Client: The target is a DUF4326 domain-containing protein: MGRAKERIHMAIIHSIIGSNQEPSTVVVNKYKEPYDVYIGRGSLWGNPYTVQEHGRELCIAMYEQYIRARLHQEPDLYLQLLELKGKRLGCFCKPKPCHGDVLVRLIQEYSN

The starting nanobody, numbered sequentially, is: QVQLQESGGGLVQPGGSLRLSCAASGFPVNKYEMYWVRQAPEKGLEWVSTIEYEEGDTYYKDSVKGRFTVSRDNAKNTLYLQMNSLKPEDAAQYYCARKVYIGGGKRTRDYRGQGTQVTVSS

The predicted pose of the binder on its target:
């Protein structure tokens, strides 16, 4: 009896705090999975560069330089970046690399 | 000014094919998330297909996947929907649309045309 109650209690705790207790910030394809925040073109987090013009690798590198410069110049943007922590960031890119991966890395970097 | 004009609808028998066109003006189709929606009588708008702006990847509602193909011709600034193996449940007014996110990405402003009617005889 006590062991069964303890297992149910631990199962409840794990459902609340298990893999979702400390959710990582992830980039998802908004046509394949639910998302919390849209990060594509037209959003605060959009990449002004295009894969069509620069290719995927350079486009992402250019985005990193761009967003880092904005974060140094705009205090409100830094606070808004931290608000993305633990959320599902929606764009079209996944499973391919995209600018959302930069955001995930920066959130970790600025969260210390 | 943004304008979209759909065409190519009509009457078709089950199993038949149609190709819808969406002529766009005022913006380049390859730089926006472009999509098809449809509305059957007494039903709401239903998403059908999207072509995205980065590499032109395409996405489909499950019920049309494998039968419908969305594409674009950037030189003609035109979006297409090739519909094969048509079924009675595909009968609807079809609209193309441009999705634009505003308000920091929390809202959208979609532009769409007047639509084109697809009728599938039973």
């Amino acid at each position: 009896m006590g062991r069964a109650k303890e297992r149910i209690h631990m199962a409840i705790i794990h459902s609340i705090i298990g893999s979702n207790q400390e959710p990582s910030t992830v980039v998802v394809n908004k046509y394949k999975e639910p998302y919390d925040v849209y990060i594509g073109r037209g959003s605060l987090w959009g990449n002004p560069y295009t894969v069509q013009e620069h290719g995927r690798e350079l486009c992402i590198a250019m985005y990193e330089q761009y967003i880092r410069a904005r974060l140094h110049q705009e205090p409100d943007l830094y606070l808004q970046l931290l608000e993305l922590k633990g959320k599902r960031l929606g764009c079209f890119c996944k499973p391919k690399p995209c600018h959302g991966d930069v955001l995930v890395r920066l959130i970790q970097e600025y969260s210390n | 000014q943004v304008q979209l004009q759909e065409s190519g609808g009509g009457l078709v028998q089950p199993g038949g094919s149609l190709r819808l066109s969406c002529a766009a003006s005022g913006f380049p189709v390859n730089k926006y998330e472009m999509y098809w929606v449809r509305q059957a009588p007494e039903k709401g708008l239903e998403w059908v297909s999207t072509i995205e702006y980065e590499e032109g990847d395409t996405y489909y509602k499950d019920s049309v996947k494998g039968r419908f193909t969305v594409s674009r011709d950037n030189a003609k600034n035109t979006l297409y929907l090739q519909m094969n193996s048509l079924k009675p449940e595909d009968a609807a007014q079809y609209y193309c649309a441009r999705k634009v996110y505003i308000g920091g990405g929390k809202r959208t402003r979609d532009y769409r045309g007047q639509g084109t009617q697809v009728t599938v005889s039973s």

Consultant: Every structure and change in binding here is a computed prediction, not a measurement.

Client: In the binder's CDR2, Y59 lies against target N29 and Y31, hydrogen-bonding to N29 and the backbone of F92. Is this binder improved by Y59->F?

Consultant: It appears so, and this becomes the running best. F59 gives up both hydrogen bonds and rests on target Y31 and F92, while binder K31 loses a backbone bond to target R41. This aromatic patch seems to need the ring more than the hydroxyl.

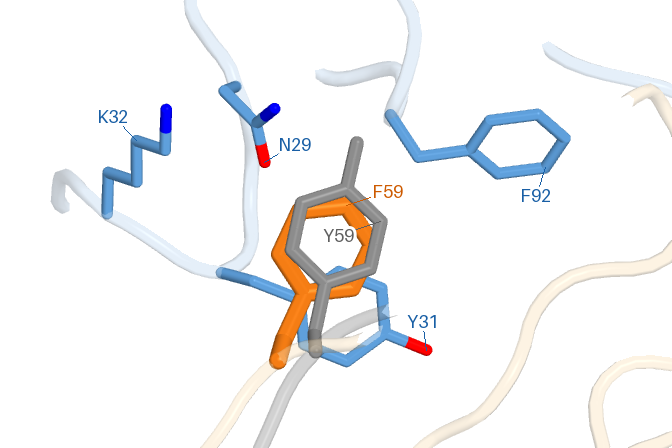
Y59->F, with the old side chain gray, the new one orange, and target N29, Y31, K32 and F92 blue. Here and below, any dashes link polar atoms that lie close in one sampled model; the discussion ignores those that don't recur across predictions.

Client: Binder T50 also touches target Y31. Does T50->I leave binding intact?

Consultant: No, predicted binding is badly impaired, and no reliable pose emerges. Isoleucine may be too bulky here, or the threonine hydroxyl may matter.

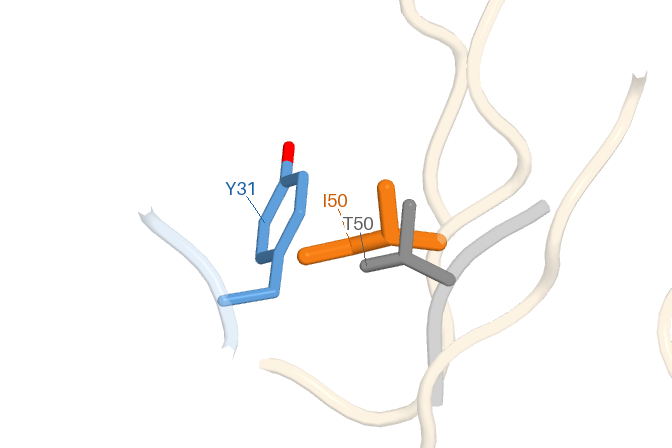
T50->I beside target Y31.

Client: Binder D57 forms a salt bridge with target K96. Does D57->W reduce binding?

Consultant: Yes, it is predicted to. W57 leans on K96, the pose shifts, and binder E54 loses a salt bridge to target R41. Packing against the lysine probably cannot replace pairing with its charge.

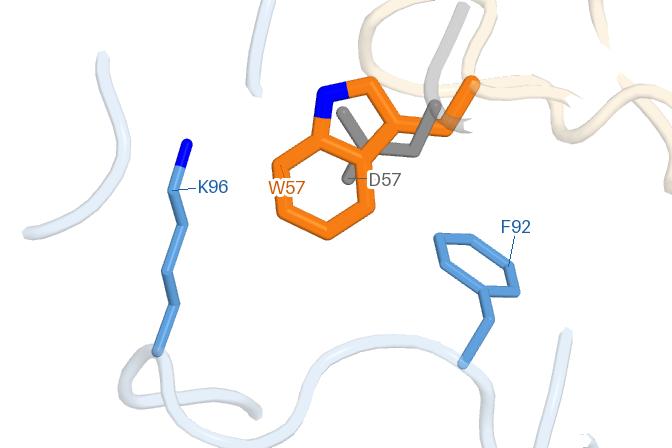
D57->W with target F92 and K96.

Client: In the binder's CDR1, E33 salt-bridges target K30, hydrogen-bonds to Y31 and touches F92. In its CDR3, Y101 hydrogen-bonds to target K30 and touches Y38. Evaluate E33->H/Y101->F against the running best.

Consultant: It probably underperforms by a wide margin, with no dependable pose. Both swaps remove a polar partner of target K30, a plausible cause, though this trial cannot separate them.

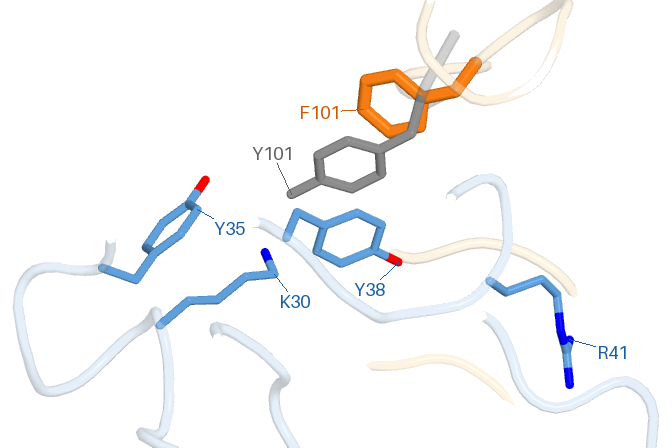
Y101->F laid onto the earlier design's pose, with target K30, Y35, Y38 and R41.

Client: Binder Y53 rests on target R41 and F92, its backbone bonded to Q52, while binder F59 meets target Y31 and F92. Could you help me understand how Y53->L/F59->L affects recognition?

Consultant: Predicted recognition suffers greatly, and the binder cannot be placed with confidence. Leucine is hydrophobic too, so one or both positions may need the broad, flat face of a ring.

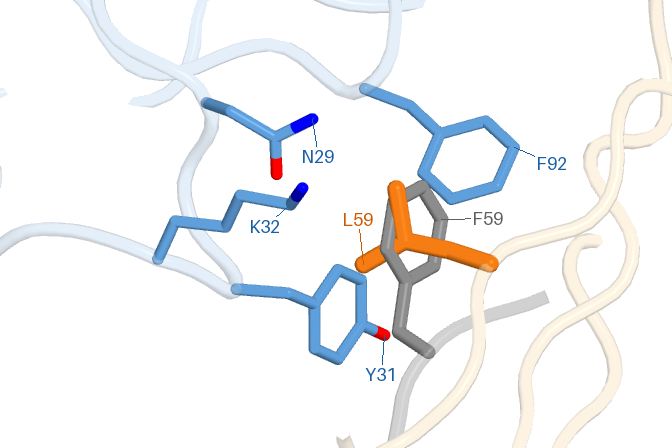
F59->L with target N29, Y31, K32 and F92.

Client: Binder E55 salt-bridges target R56 and K96, and binder F59 sits on target Y31 and F92. Is E55->R/F59->N better, worse or the same as the running best?

Consultant: Far worse in the prediction, with no trustworthy pose. Arginine would face two positive charges, and asparagine would give up the aromatic packing. Either could be responsible.

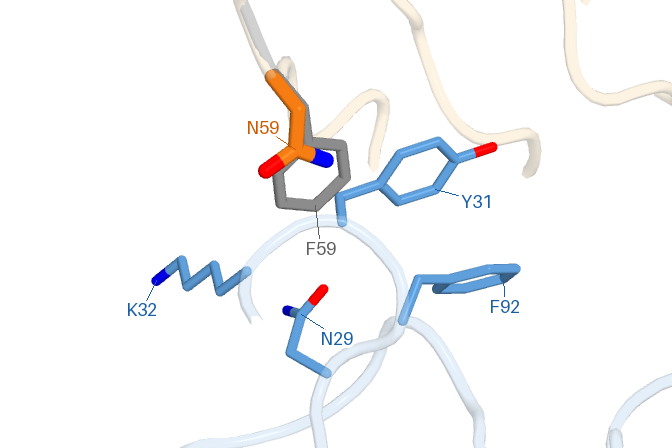
F59->N laid onto the earlier design's pose, near target Y31 and F92.

Client: Is the binder improved by E55->W alone, replacing that same partner of target R56 and K96?

Consultant: It appears not; predicted binding worsens sharply. W55 lies against target V51 and R56, but both salt bridges are gone, suggesting that this site wants a negative charge.

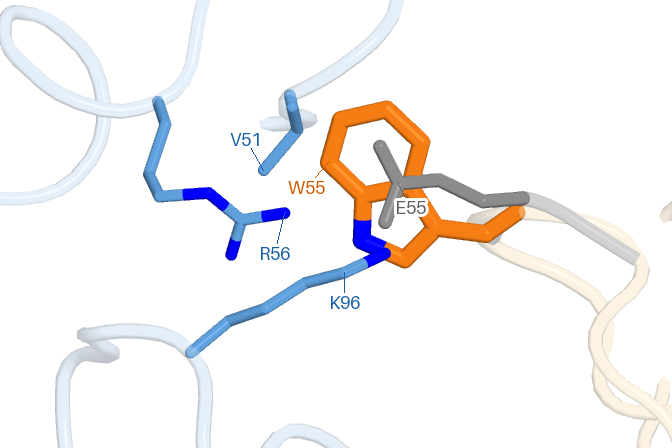
E55->W with target V51, R56 and K96.

Client: Binder K31 only grazes target R41, while binder Y53 contacts target R41, F92 and Q52. Does K31->E/Y53->W leave binding intact?

Consultant: Yes, and predicted binding improves, so both join F59 in the running best. The backbone of E31 hydrogen-bonds to target R41. W53 covers target R41, T50 and F92, though its backbone bond to Q52 goes, as does binder E54's salt bridge to R41. A larger ring may pack better, and removing a positive charge near the arginine may help, but neither swap can be credited alone.

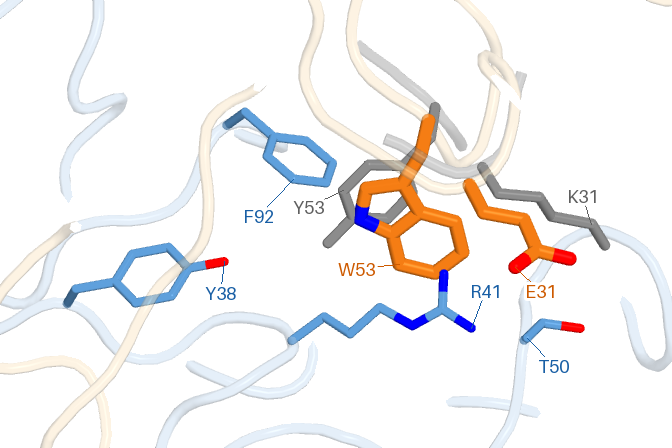
K31->E/Y53->W with target Y38, R41, T50 and F92.

Client: Back at binder T50, against target Y31, does T50->D reduce binding?

Consultant: Yes, modelled binding drops steeply. D50 keeps that contact and even adds a hydrogen bond to Y31, so the contacts don't explain the loss. Partly burying a charge may be costly, and since isoleucine also fares badly, the position seems to favor something small and neutral.

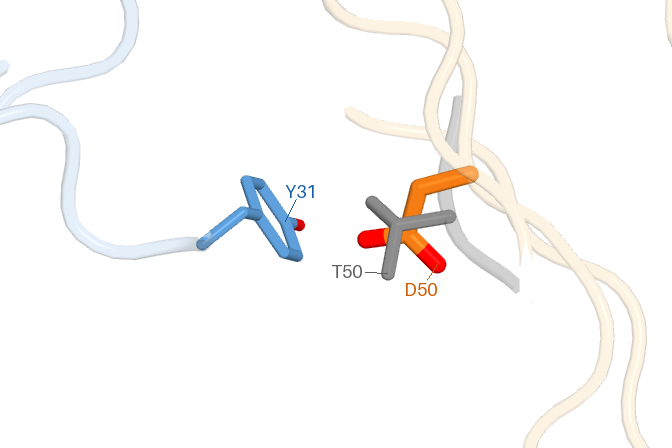
T50->D beside target Y31.

Client: Binder E54 touches target V51 and F92, bonds to V51's backbone, and uses its own backbone to bond to Q52. Binder G104 shares a backbone hydrogen bond with target L44. How does E54->M/G104->T compare with the running best?

Consultant: It probably falls far short. M54 only brushes the target around V51 and Q52, T104 bonds to the backbone of target Y38 instead, and binder E31 loses its bond to target R41. Lost hydrogen bonds at 54 or a less flexible CDR3 could each be to blame.

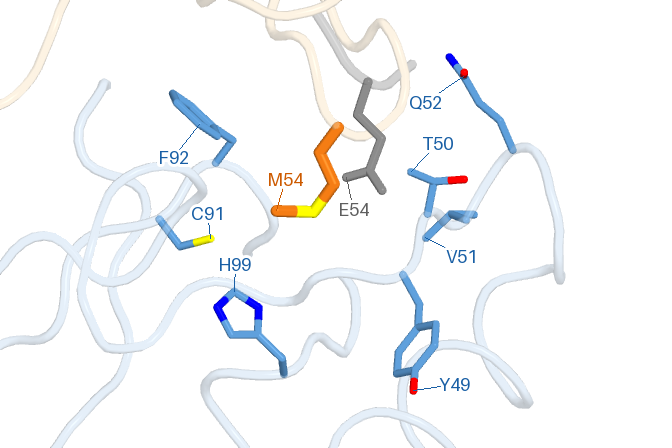
E54->M with nearby target residues, including V51, Q52 and F92.

Client: Binder E52 lies against target F92. What does E52->N do to recognition?

Consultant: Recognition is expected to suffer badly. N52 still touches F92, although binder E54 no longer does. That hardly explains so large a loss; glutamate's length or charge may matter on this lysine- and arginine-rich surface.

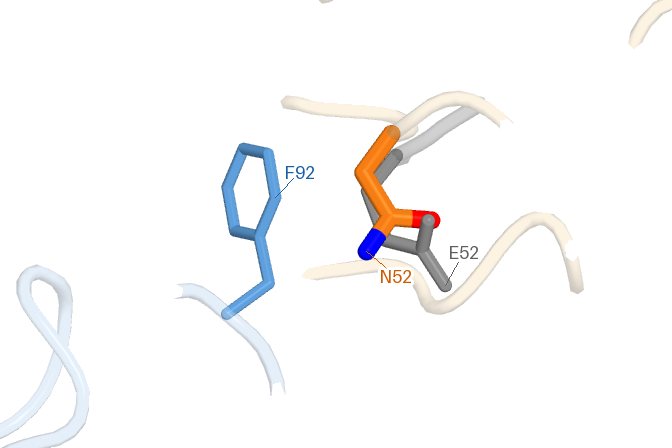
E52->N beside target F92.

Client: Binder E54 contacts target V51, Q52 and F92, and binder Y101 bonds to target K30 while touching Y38 and G42. Is E54->H/Y101->F better, worse or the same?

Consultant: Much worse, as predicted binding goes, and without a credible pose. Both trials containing Y101->F fare badly, which hints that the hydroxyl matters, but neither isolates it.

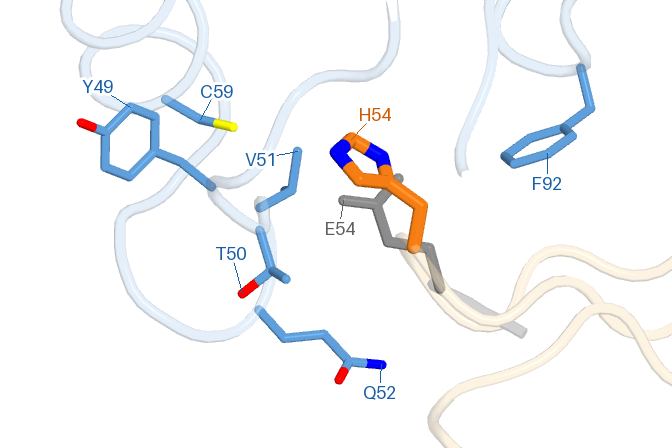
E54->H with nearby target residues, including V51, Q52 and F92.

Client: Binder E33 holds a salt bridge to target K30 and a hydrogen bond to Y31. Is the binder improved by E33->T?

Consultant: It appears not; computed binding is far worse, and the pose becomes uncertain. Threonine is uncharged and probably too short to serve those partners. This single swap points to E33 mattering in its own right.

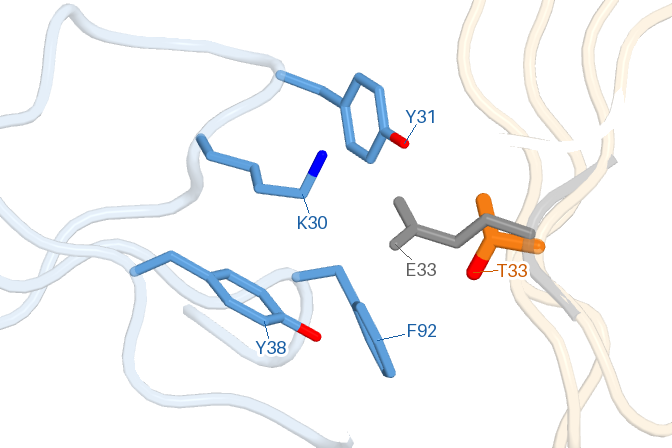
E33->T laid onto the earlier design's pose, with target K30, Y31, Y38 and F92.

Client: Binder E54 still meets target V51, Q52 and F92. Does E54->S leave binding intact?

Consultant: Yes, and it improves in the prediction, so S54 enters the running best. Serine lets go of target V51 but keeps the backbone bond to Q52 and the contact with F92. Binder W53 gains a backbone bond to target Q52, and binder E55 now touches V51. A small side chain may let its neighbors settle closer.

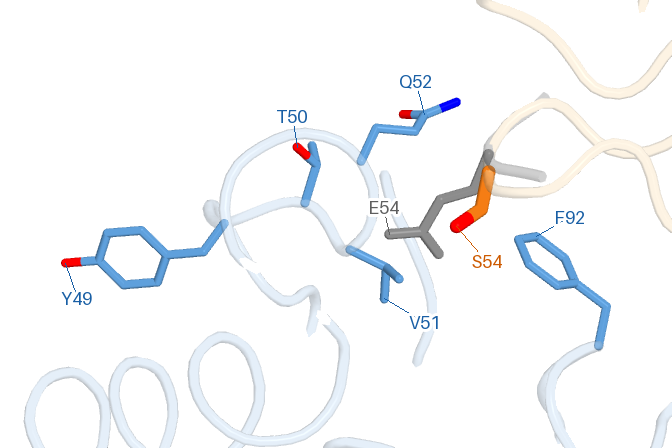
E54->S with target Y49, T50, V51, Q52 and F92.

Client: Binder D57 remains paired with target K96. Does D57->Q reduce binding?

Consultant: Yes, the predicted loss is large. Q57 trades the salt bridge for a hydrogen bond to target F92's backbone, and binder W53 and S54 both lose their bonds to target Q52. As with tryptophan here, the missing charge is the likely cause.

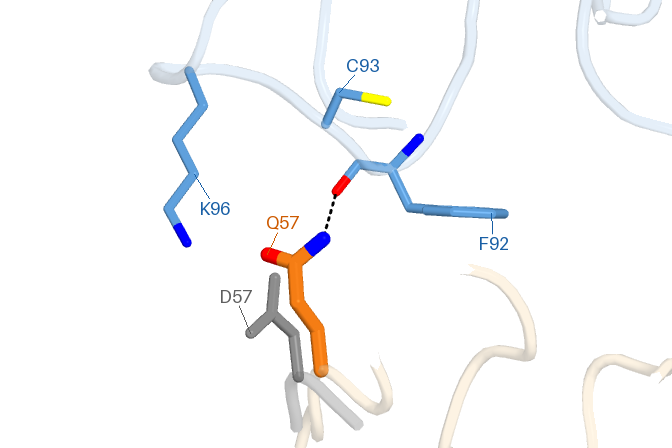
D57->Q with target F92, C93 and K96.

Client: Binder F59 rests on target Y31 and F92, while binder G105 skims target Y38, G42 and S43. Evaluate F59->V/G105->N against the running best.

Consultant: It probably underperforms heavily. V59 still reaches both rings, and N105 makes only faint contact with target V37 and Y38. Binder E33 and T50 gain contacts, but W53 and S54 come off target F92, and W53 loses its bond to Q52. The smaller valine may reseat CDR2, though losing the glycine could also contribute.

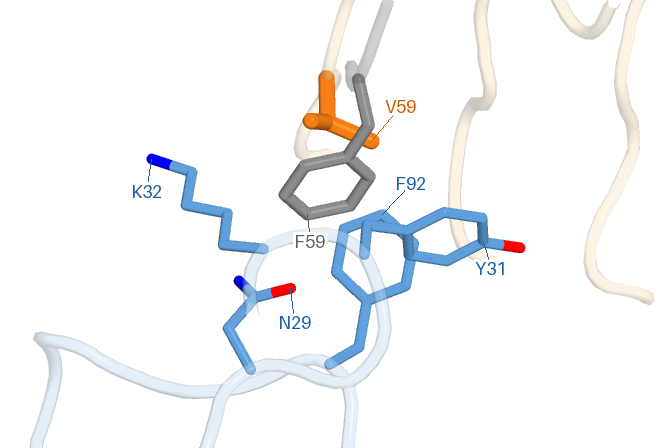
F59->V with target N29, Y31, K32 and F92.

Client: Which design comes out best overall?

Consultant: The one carrying K31->E/Y53->W/E54->S/Y59->F, which has a confidently modelled interface and is predicted to bind far better than the start: QVQLQESGGGLVQPGGSLRLSCAASGFPVNEYEMYWVRQAPEKGLEWVSTIEWSEGDTFYKDSVKGRFTVSRDNAKNTLYLQMNSLKPEDAAQYYCARKVYIGGGKRTRDYRGQGTQVTVSS

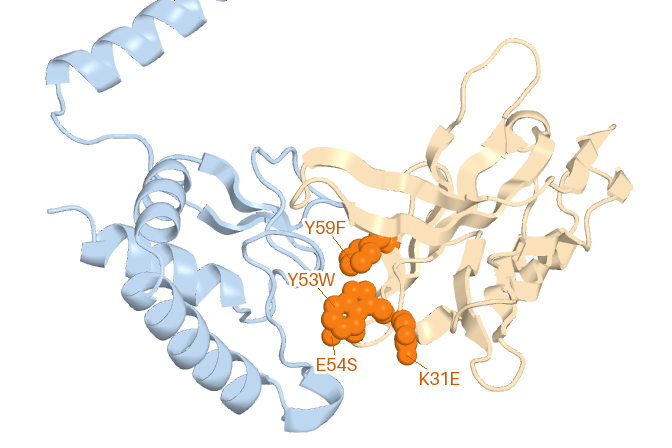
The final complex, with the target pale blue, the binder pale orange, and side chains that differ from the start as orange spheres.

Client: What does this target want from a binder?

Consultant: The predictions favor aromatic packing flanked by acidic residues, mostly from CDR2. Binder F59 covers target Y31 and F92, and binder W53 covers target R41, T50 and F92. Among the acids, binder E33 pairs with target K30, E55 with R56 and K96, and D57 with K96.

They also favor keeping binder T50 against target Y31 and binder E52 against F92, with a small serine at 54, where the backbone does the hydrogen bonding. Support for binder E31, W53 and Y101 is less direct, since it comes only from paired swaps.

They disfavor removing the acids at binder positions 33, 52, 55 and 57, adding bulk or charge at 50, and probably replacing the rings at 53 and 59 with smaller side chains. A new hydrogen bond or extra packing does not appear to make up for losing the salt bridges to target R56 and K96.